# Side-chain swaps in a minibinder against a DUF503 domain-containing protein

The binder covers a largely hydrophobic stretch of beta strands on its target, a DUF503 domain-containing protein. Valine, isoleucine, alanine and glycine make up much of this surface, with a few polar groups among them and a helix and loops alongside.

Target sequence: MNIGVLQFSLRLPESHSLKEKRMVVKSLVAQLHNRFNVSAAEVEDQDLWQSAVIGVACVSNDKQHTNEVLNKALAFATTFDLELVESNIEIIDY

The 65-residue minibinder meets this surface with its first and third helices.

Starting sequence: PSDRERALGILIEIFADVSRELARRAREYYKKGRMREVAAIVVELAHKFAELRRREARGEIKPNQ

Co-folded model of the target and the binder:
């Protein structure tokens, strides 16, 4: 079993309140969950209006598949009207 | 913290809804730097998550959305 972890940081320059940011983040997280076999959550910057850090986990028996799923999830996230600041993928083999 | 330790911390929060009690225990171990115990709990959470997704796919439970 391996667990892939994608972490990526976003800026939301069009967000003018915490409520607006959270609506966008909630939509992104729900769509990641629905489109990919992943679990996703906001993991940092929860109190910031224009910044969010999203974590995404993928569990499989195939490291290449895990890497492909996470890269597809990241690519999907970039289709939102958001600024991607940075990203990182780690794969942990158990 | 190392990249692996940071990843384990992120995984606790990603899987927190799978089991609040296991997530709570993992957070305590993480604060103490006991990463082997964190990893063991994260593996358990990952297995529970995978089973929930298999049951969803079989129509035995409804998706969260």
């Amino acid at each position: 079993m391996n667990i892939g972890v994608l972490q990526f940081s976003l800026r939301l320059p069009e967000s003018h309140s915490l409520k607006e940011k959270r609506m966008v983040v909630k939509s992104l997280v729900a769509q990641l969950h629905n489109r990919f076999n992943v679990s996703a959550a906001e993991v940092e910057d929860q109190d910031l209006w224009q910044s969010a850090v999203i974590g995404v986990a993928c569990v499989s028996n195939d490291k290449q598949h895990t890497n492909e799923v996470l890269n597809k999830a990241l690519a999907f996230a970039t289709t939102f009207d958001l600024e991607l600041v940075e990203s990182n993928i780690e794969i942990i083999d158990y | 913290p190392s990249d692996r330790e940071r990843a384990l911390g992120i995984l606790i929060e990603i899987f927190a809804d799978v089991s609040r009690e296991l997530a709570r225990r993992a957070r305590e171990y993480y604060k103490k730097g006991r990463m082997r115990e964190v990893a063991a709990i994260v593996v358990e959470l990952a297995h529970k998550f995978a089973e929930l997704r298999r049951r969803e796919a079989r129509g035995e439970i409804k998706p969260n959305q």

All structures and outcomes here come from computational prediction, not measurement. Each candidate is compared with the reference, the best design up to that point.

## I10S

I10S in the binder's first helix is expected to raise affinity for the target. Isoleucine rests against target V5 and Q7, whereas serine hydrogen-bonds to Q7 and touches target V43. The new polar pairing may outweigh the packing that binder positions 7 and 10 both lose with V5. This candidate becomes the reference.

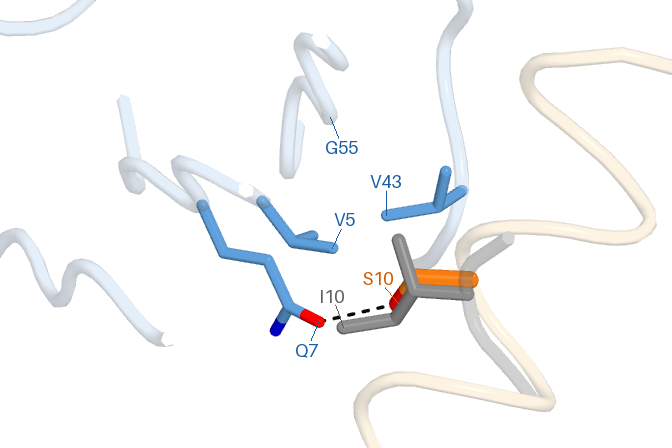
I10S beside target V5, Q7, V43 and G55, with the old side chain in gray, the new one in orange and target residues in blue. In every panel, a dashed line is a polar contact in that particular model; the text counts only contacts that most of the models share.

## L11K

If L11K goes ahead, the reference is predicted to be much the better binder. L11, in the first helix, lies against target I3 and V5, and with lysine there the complex cannot be modelled reliably. Burying a charge among these hydrocarbon side chains is the likely cost. L11 stays.

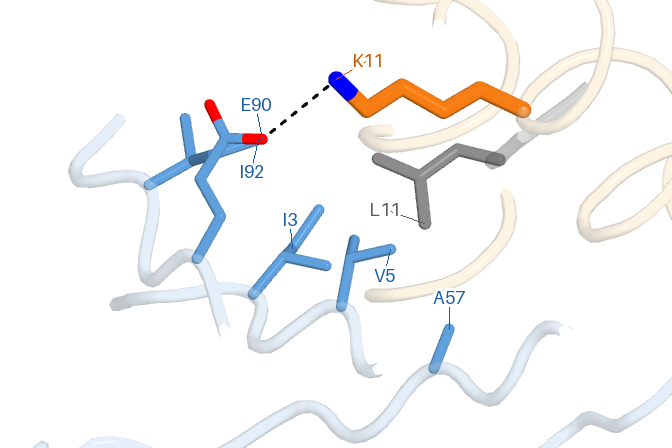
L11K near target I3, V5, A57, E90 and I92.

## I14M

The binder bearing I14M is predicted to stick far less well than the reference. In the first helix, I14 covers target S39, G55, V56 and A57. Methionine keeps the backbone hydrogen bond to S39 but no longer packs against that residue. This shallow patch may favor a compact branched side chain over a flexible one. New contacts from binder A7 and L8 to target V5 and I92 do not compensate, and I14 stays.

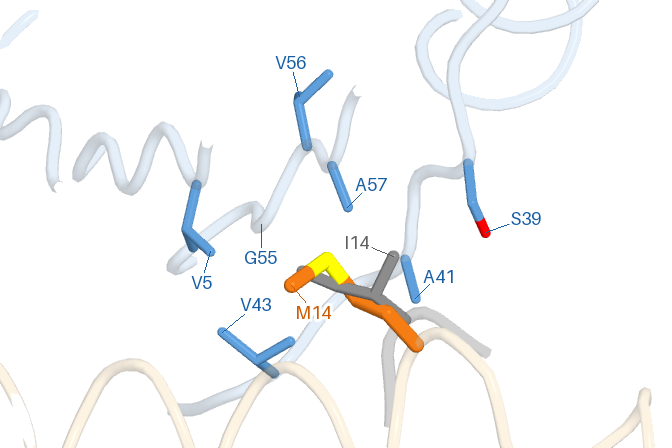
I14M among target residues including S39, G55, V56 and A57.

## H47E

H47E, in the binder's third helix, is expected to raise affinity. Histidine leans on target M1, while glutamate meets target Y94 and hydrogen-bonds to it, as a carboxylate readily does with tyrosine. That bond may contribute, but other contacts shift too: binder R4 and V43 lose their packing with target I92 and M1, respectively, and binder R53 loses a hydrogen bond to target N37. The swap joins I10S in the reference.

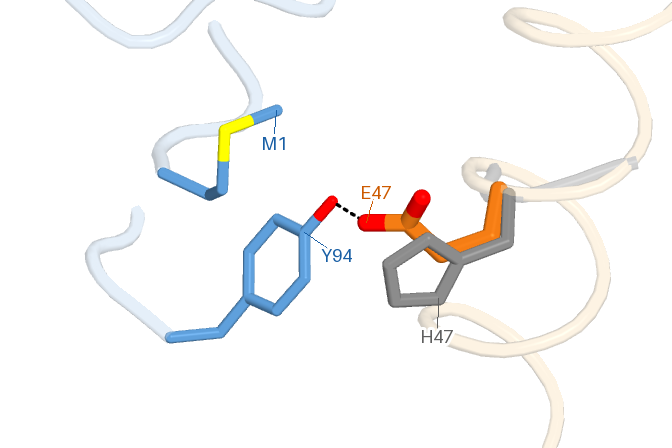
H47E with target M1 and Y94.

## R53W

With R53W in place, the candidate is predicted to fall far behind the reference. From the third helix, R53 hydrogen-bonds to the backbone of target H33, F36 and V38, and to the H33 side chain. The tryptophan variant has no dependable binding geometry, plausibly because a bulky ring with a single donor cannot replace arginine's fan of donors. R53 is retained.

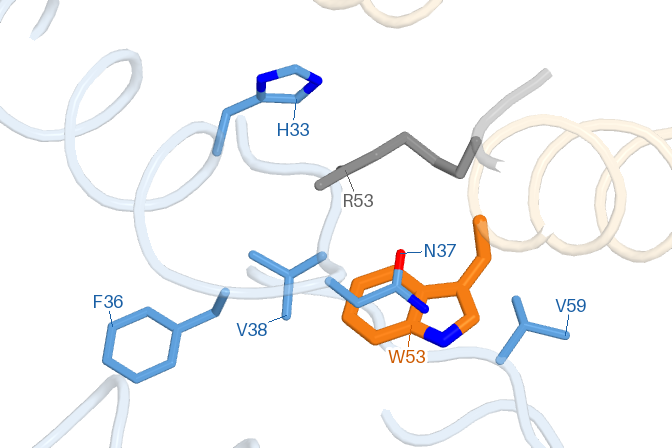
R53W, laid onto the earlier design's pose, near target H33, F36, N37, V38 and V59.

## R4W/F49I/R53Y

The binder bearing R4W/F49I/R53Y is modelled as sticking less well than the reference. W4 gains packing against target I92. However, I49 only grazes target S39, where phenylalanine covers both V38 and S39, and Y53 makes none of arginine's hydrogen bonds. Binder I14 also loses its bond to S39. The third-helix losses probably dominate, though no swap is isolated here. None is kept.

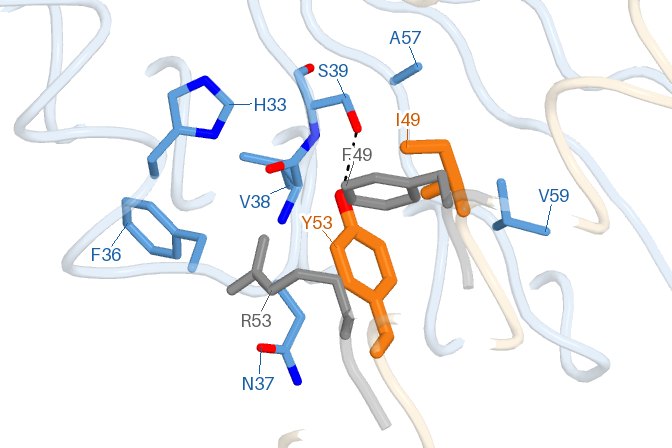
R53Y and F49I near target residues including H33, F36, N37, V38 and S39.

## L8F/S10L/A50V

L8F/S10L/A50V is expected to raise affinity for the target. Binder F8 and V50 turn glancing contacts into packing against target I92 and V59, respectively, and L10 spans target V5, Q7 and V43. The hydrogen bond to Q7 disappears, as do binder E47's contacts with target Y94. Broader hydrophobic coverage seems to repay these losses, although the gain can be credited only to the set. All three swaps enter the reference.

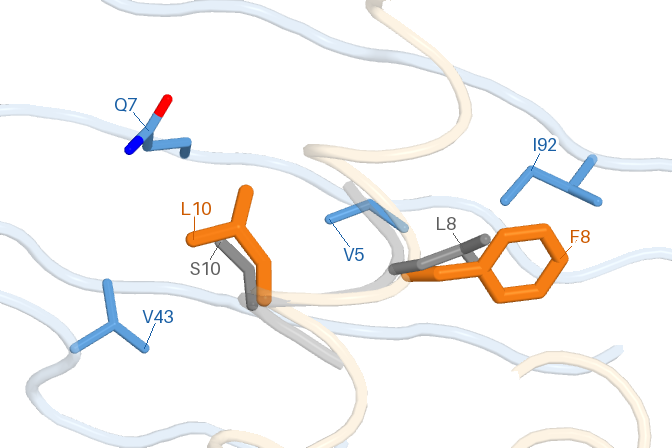
S10L and L8F with target V5, Q7, V43 and I92.

## D3R/R20P/E51D

If D3R/R20P/E51D goes ahead, the reference is predicted to be roughly matched. In the first helix, D3 sits near the like charge of target E90; arginine forms a salt bridge there and hydrogen-bonds to target N88. Binder R6 also pairs with target E44, while binder positions 20 and 51 make no lasting contact. Exposed salt bridges may be worth little, or proline in the second helix may cancel a gain. The reference is unchanged.

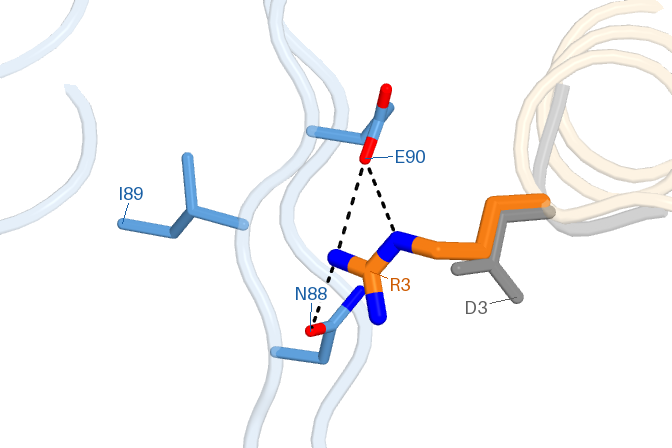
D3R beside target N88, I89 and E90.

## E13I

The binder bearing E13I is predicted to stick about as well as the reference. Either side chain reaches target V43 from the first helix, so glutamate's hydrocarbon stem may already supply the useful contact. Binder A7 loses touch with target E90. The swap is not adopted.

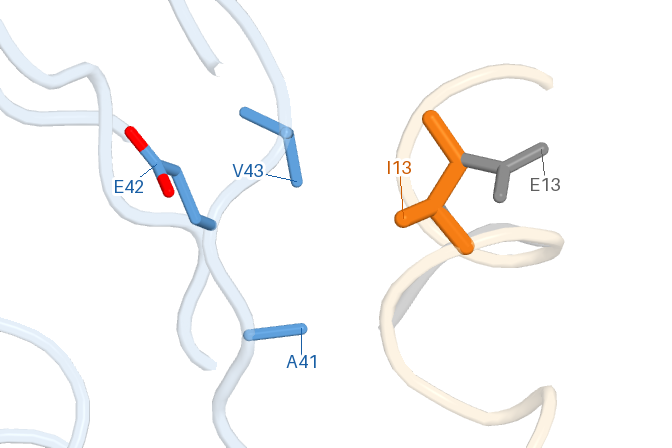
E13I beside target A41, E42 and V43.

## I14W/A46I/R53F

I14W/A46I/R53F is expected to lower affinity sharply. In the reference, I14 fits over target S39 and G55 through A57, A46 touches target I3, and R53 bonds to the target backbone. The candidate cannot be placed on the target with confidence. Crowding at the first two positions and lost hydrogen bonds at the third are plausible causes, but they cannot be separated. All three swaps are dropped.

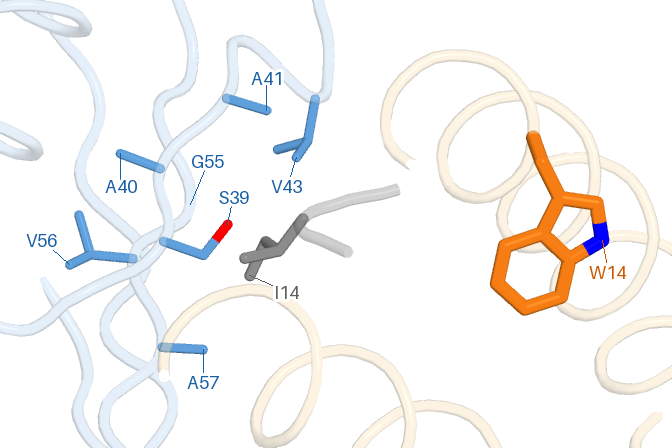
I14W, laid onto the earlier design's pose, with target residues including S39, G55, V56 and A57.

## F49Y

With F49Y in place, the candidate is predicted to be about level with the reference. Tyrosine preserves the third helix's ring contact with target V38 and S39, adds hydrogen bonds to their backbone and reaches target V59. The new bonds may merely repay the cost of stripping water from the hydroxyl. F49 stays.

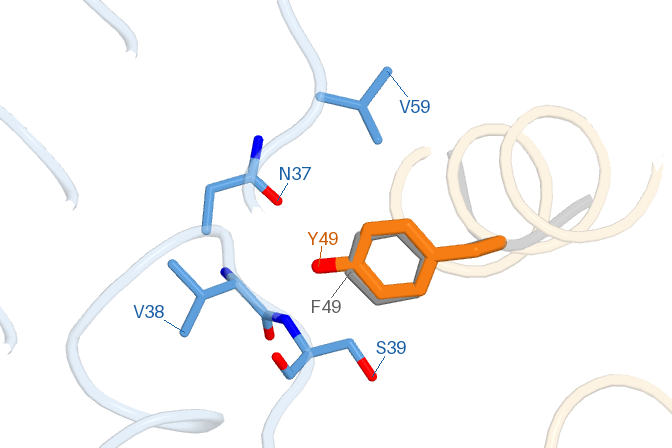
F49Y with target N37, V38, S39 and V59.

## A7R

The binder bearing A7R is predicted to stick less well than the reference. Alanine, in the first helix, touches target E90; arginine adds a salt bridge to it and lies against target I92. Meanwhile binder F8 loses its packing with I92, and L10 its packing with target V5. The long side chain appears to disturb its neighbors' hydrophobic contacts, and A7 is retained.

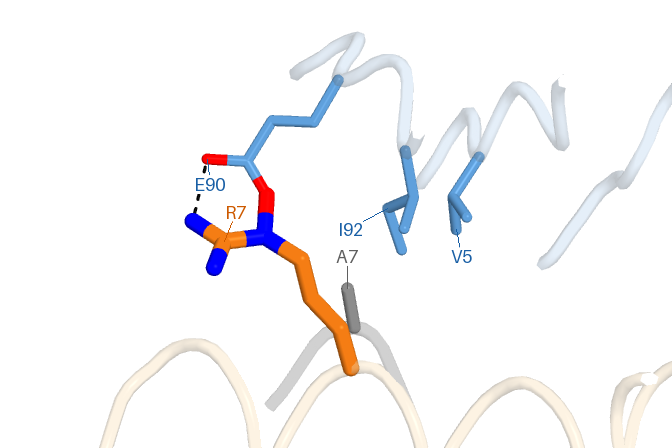
A7R with target V5, E90 and I92.

## L10V

L10V in the binder is expected to lower affinity. Valine still meets target V5 and V43 but falls short of Q7. Reach may be only part of the reason, since isoleucine touches Q7 and still ranks below serine. Valine and isoleucine both branch at the beta carbon, which may fit this helical site poorly. L10 stays.

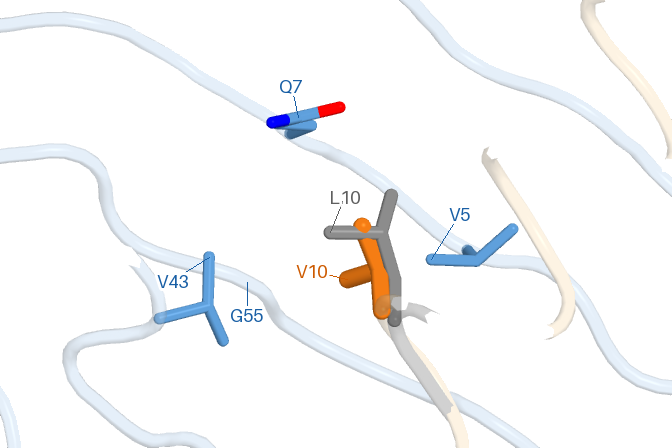
L10V beside target V5, Q7, V43 and G55.

## F15Q

If F15Q goes ahead, the reference is predicted to be by far the better binder. The first-helix ring covers target S39 and A57, whereas glutamine only brushes S39. Neighboring I14 loses its hydrogen bond to S39, and binder A7 its contact with target E90. New contacts from binder I14 and F49 to target A40 and H33 suggest that the interface shifts without the ring's support. F15 is kept.

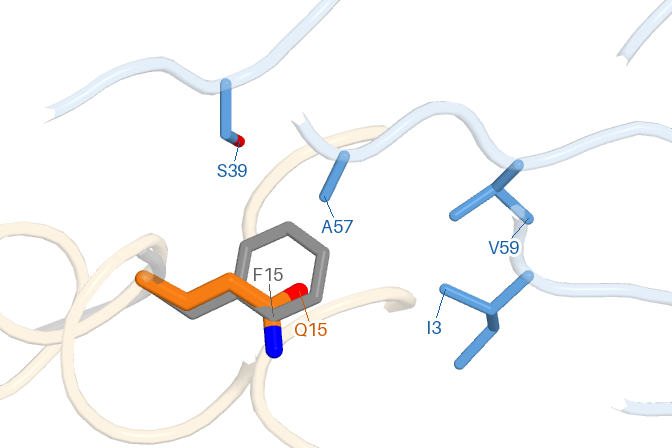
F15Q with target I3, S39, A57 and V59.

## D17G

The binder bearing D17G is modelled as sticking about as well as the reference. Neither residue makes a persistent target contact from this first-helix position, which probably explains the tolerance. Binder A7 loses its contact with target E90 at no evident cost. The reference stands.

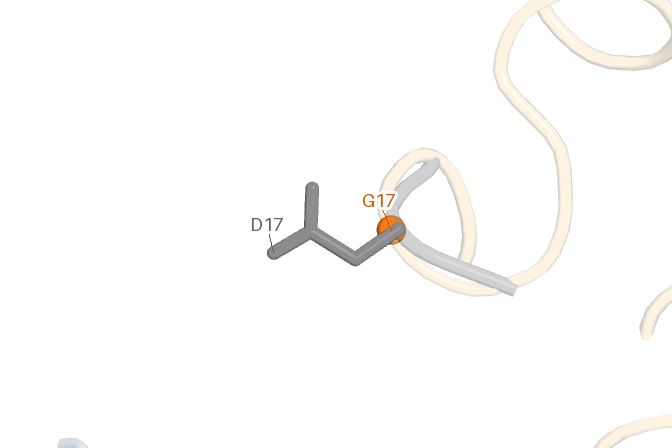
D17G, with no target residue close enough to be drawn.

## R54A/A57R/N64S

R54A/A57R/N64S in the binder is expected to leave affinity essentially intact. Third-helix positions 54 and 57 have no regular target partner before or after. In a binder loop, N64 skims target H33, and serine skims H33 and N34. Binder E47 regains its hydrogen bond to target Y94 without a net benefit. These swaps are not carried forward.

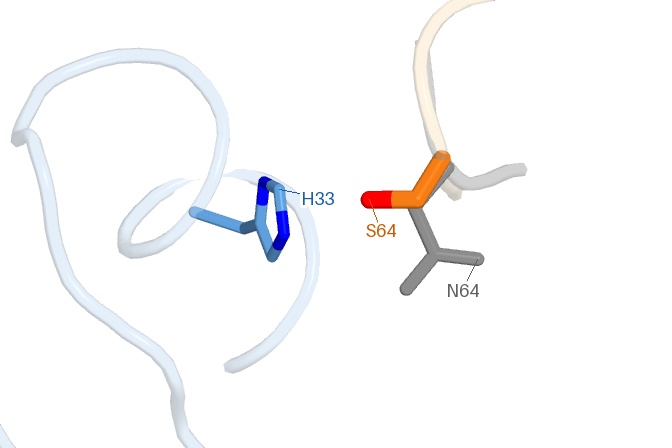
N64S near target H33.

## V50I

With V50I in place, the candidate is predicted to roughly match the reference. Both side chains meet target V59 from the third helix, so valine seems large enough. The bond between binder E47 and target Y94 again returns without a clear gain, suggesting that it alone does not explain the effect of H47E. V50 stays.

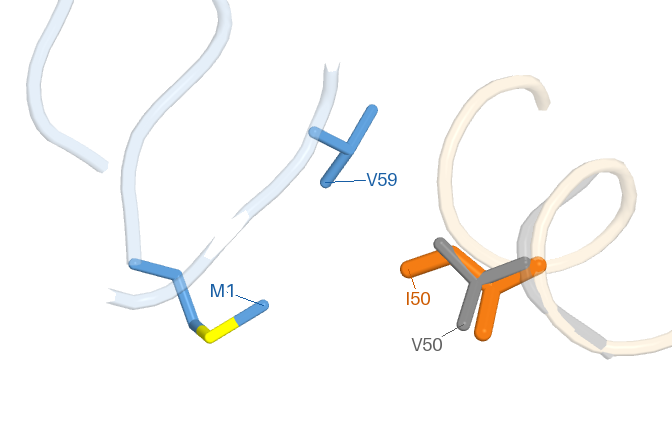
V50I with target M1 and V59.

## The best design and what the target favors

The best design carries L8F/I10L/H47E/A50V relative to the start. It is predicted to bind far better than the starting design, and its interface is modelled with confidence.

Final sequence: PSDRERAFGLLIEIFADVSRELARRAREYYKKGRMREVAAIVVELAEKFVELRRREARGEIKPNQ

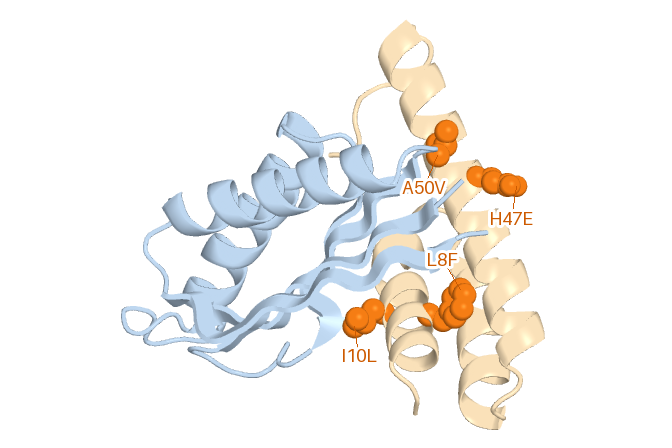
The final complex, with the target in pale blue, the binder in pale orange and side chains that differ from the start as orange spheres.

The predictions favor a hydrophobic first helix, with binder L11 against target I3 and V5, I14 over target S39 and G55 through A57, and F15 against S39 and A57. A charge at 11, methionine at 14 or glutamine at 15 carries a large predicted penalty. Binder position 10 favors leucine over valine and serine over isoleucine, which argues against beta branching there.

On the third helix, the predictions favor arginine at 53, where it bonds to the backbone of target H33, F36 and V38; every candidate with an aromatic residue there fares worse. Position 49 accepts phenylalanine or tyrosine, and 47 favors glutamate over histidine. Binder F8 and V50, favored as a set with L10, extend hydrophobic coverage to target I92 and V59, and isoleucine serves about equally at 50.

Candidates that add salt bridges to target E90 show no predicted gain, and binder position 7 does better with alanine than arginine. Overall, the predictions favor preserving close hydrophobic packing and the R53 hydrogen bonds, and avoiding new polar contacts that come at their expense.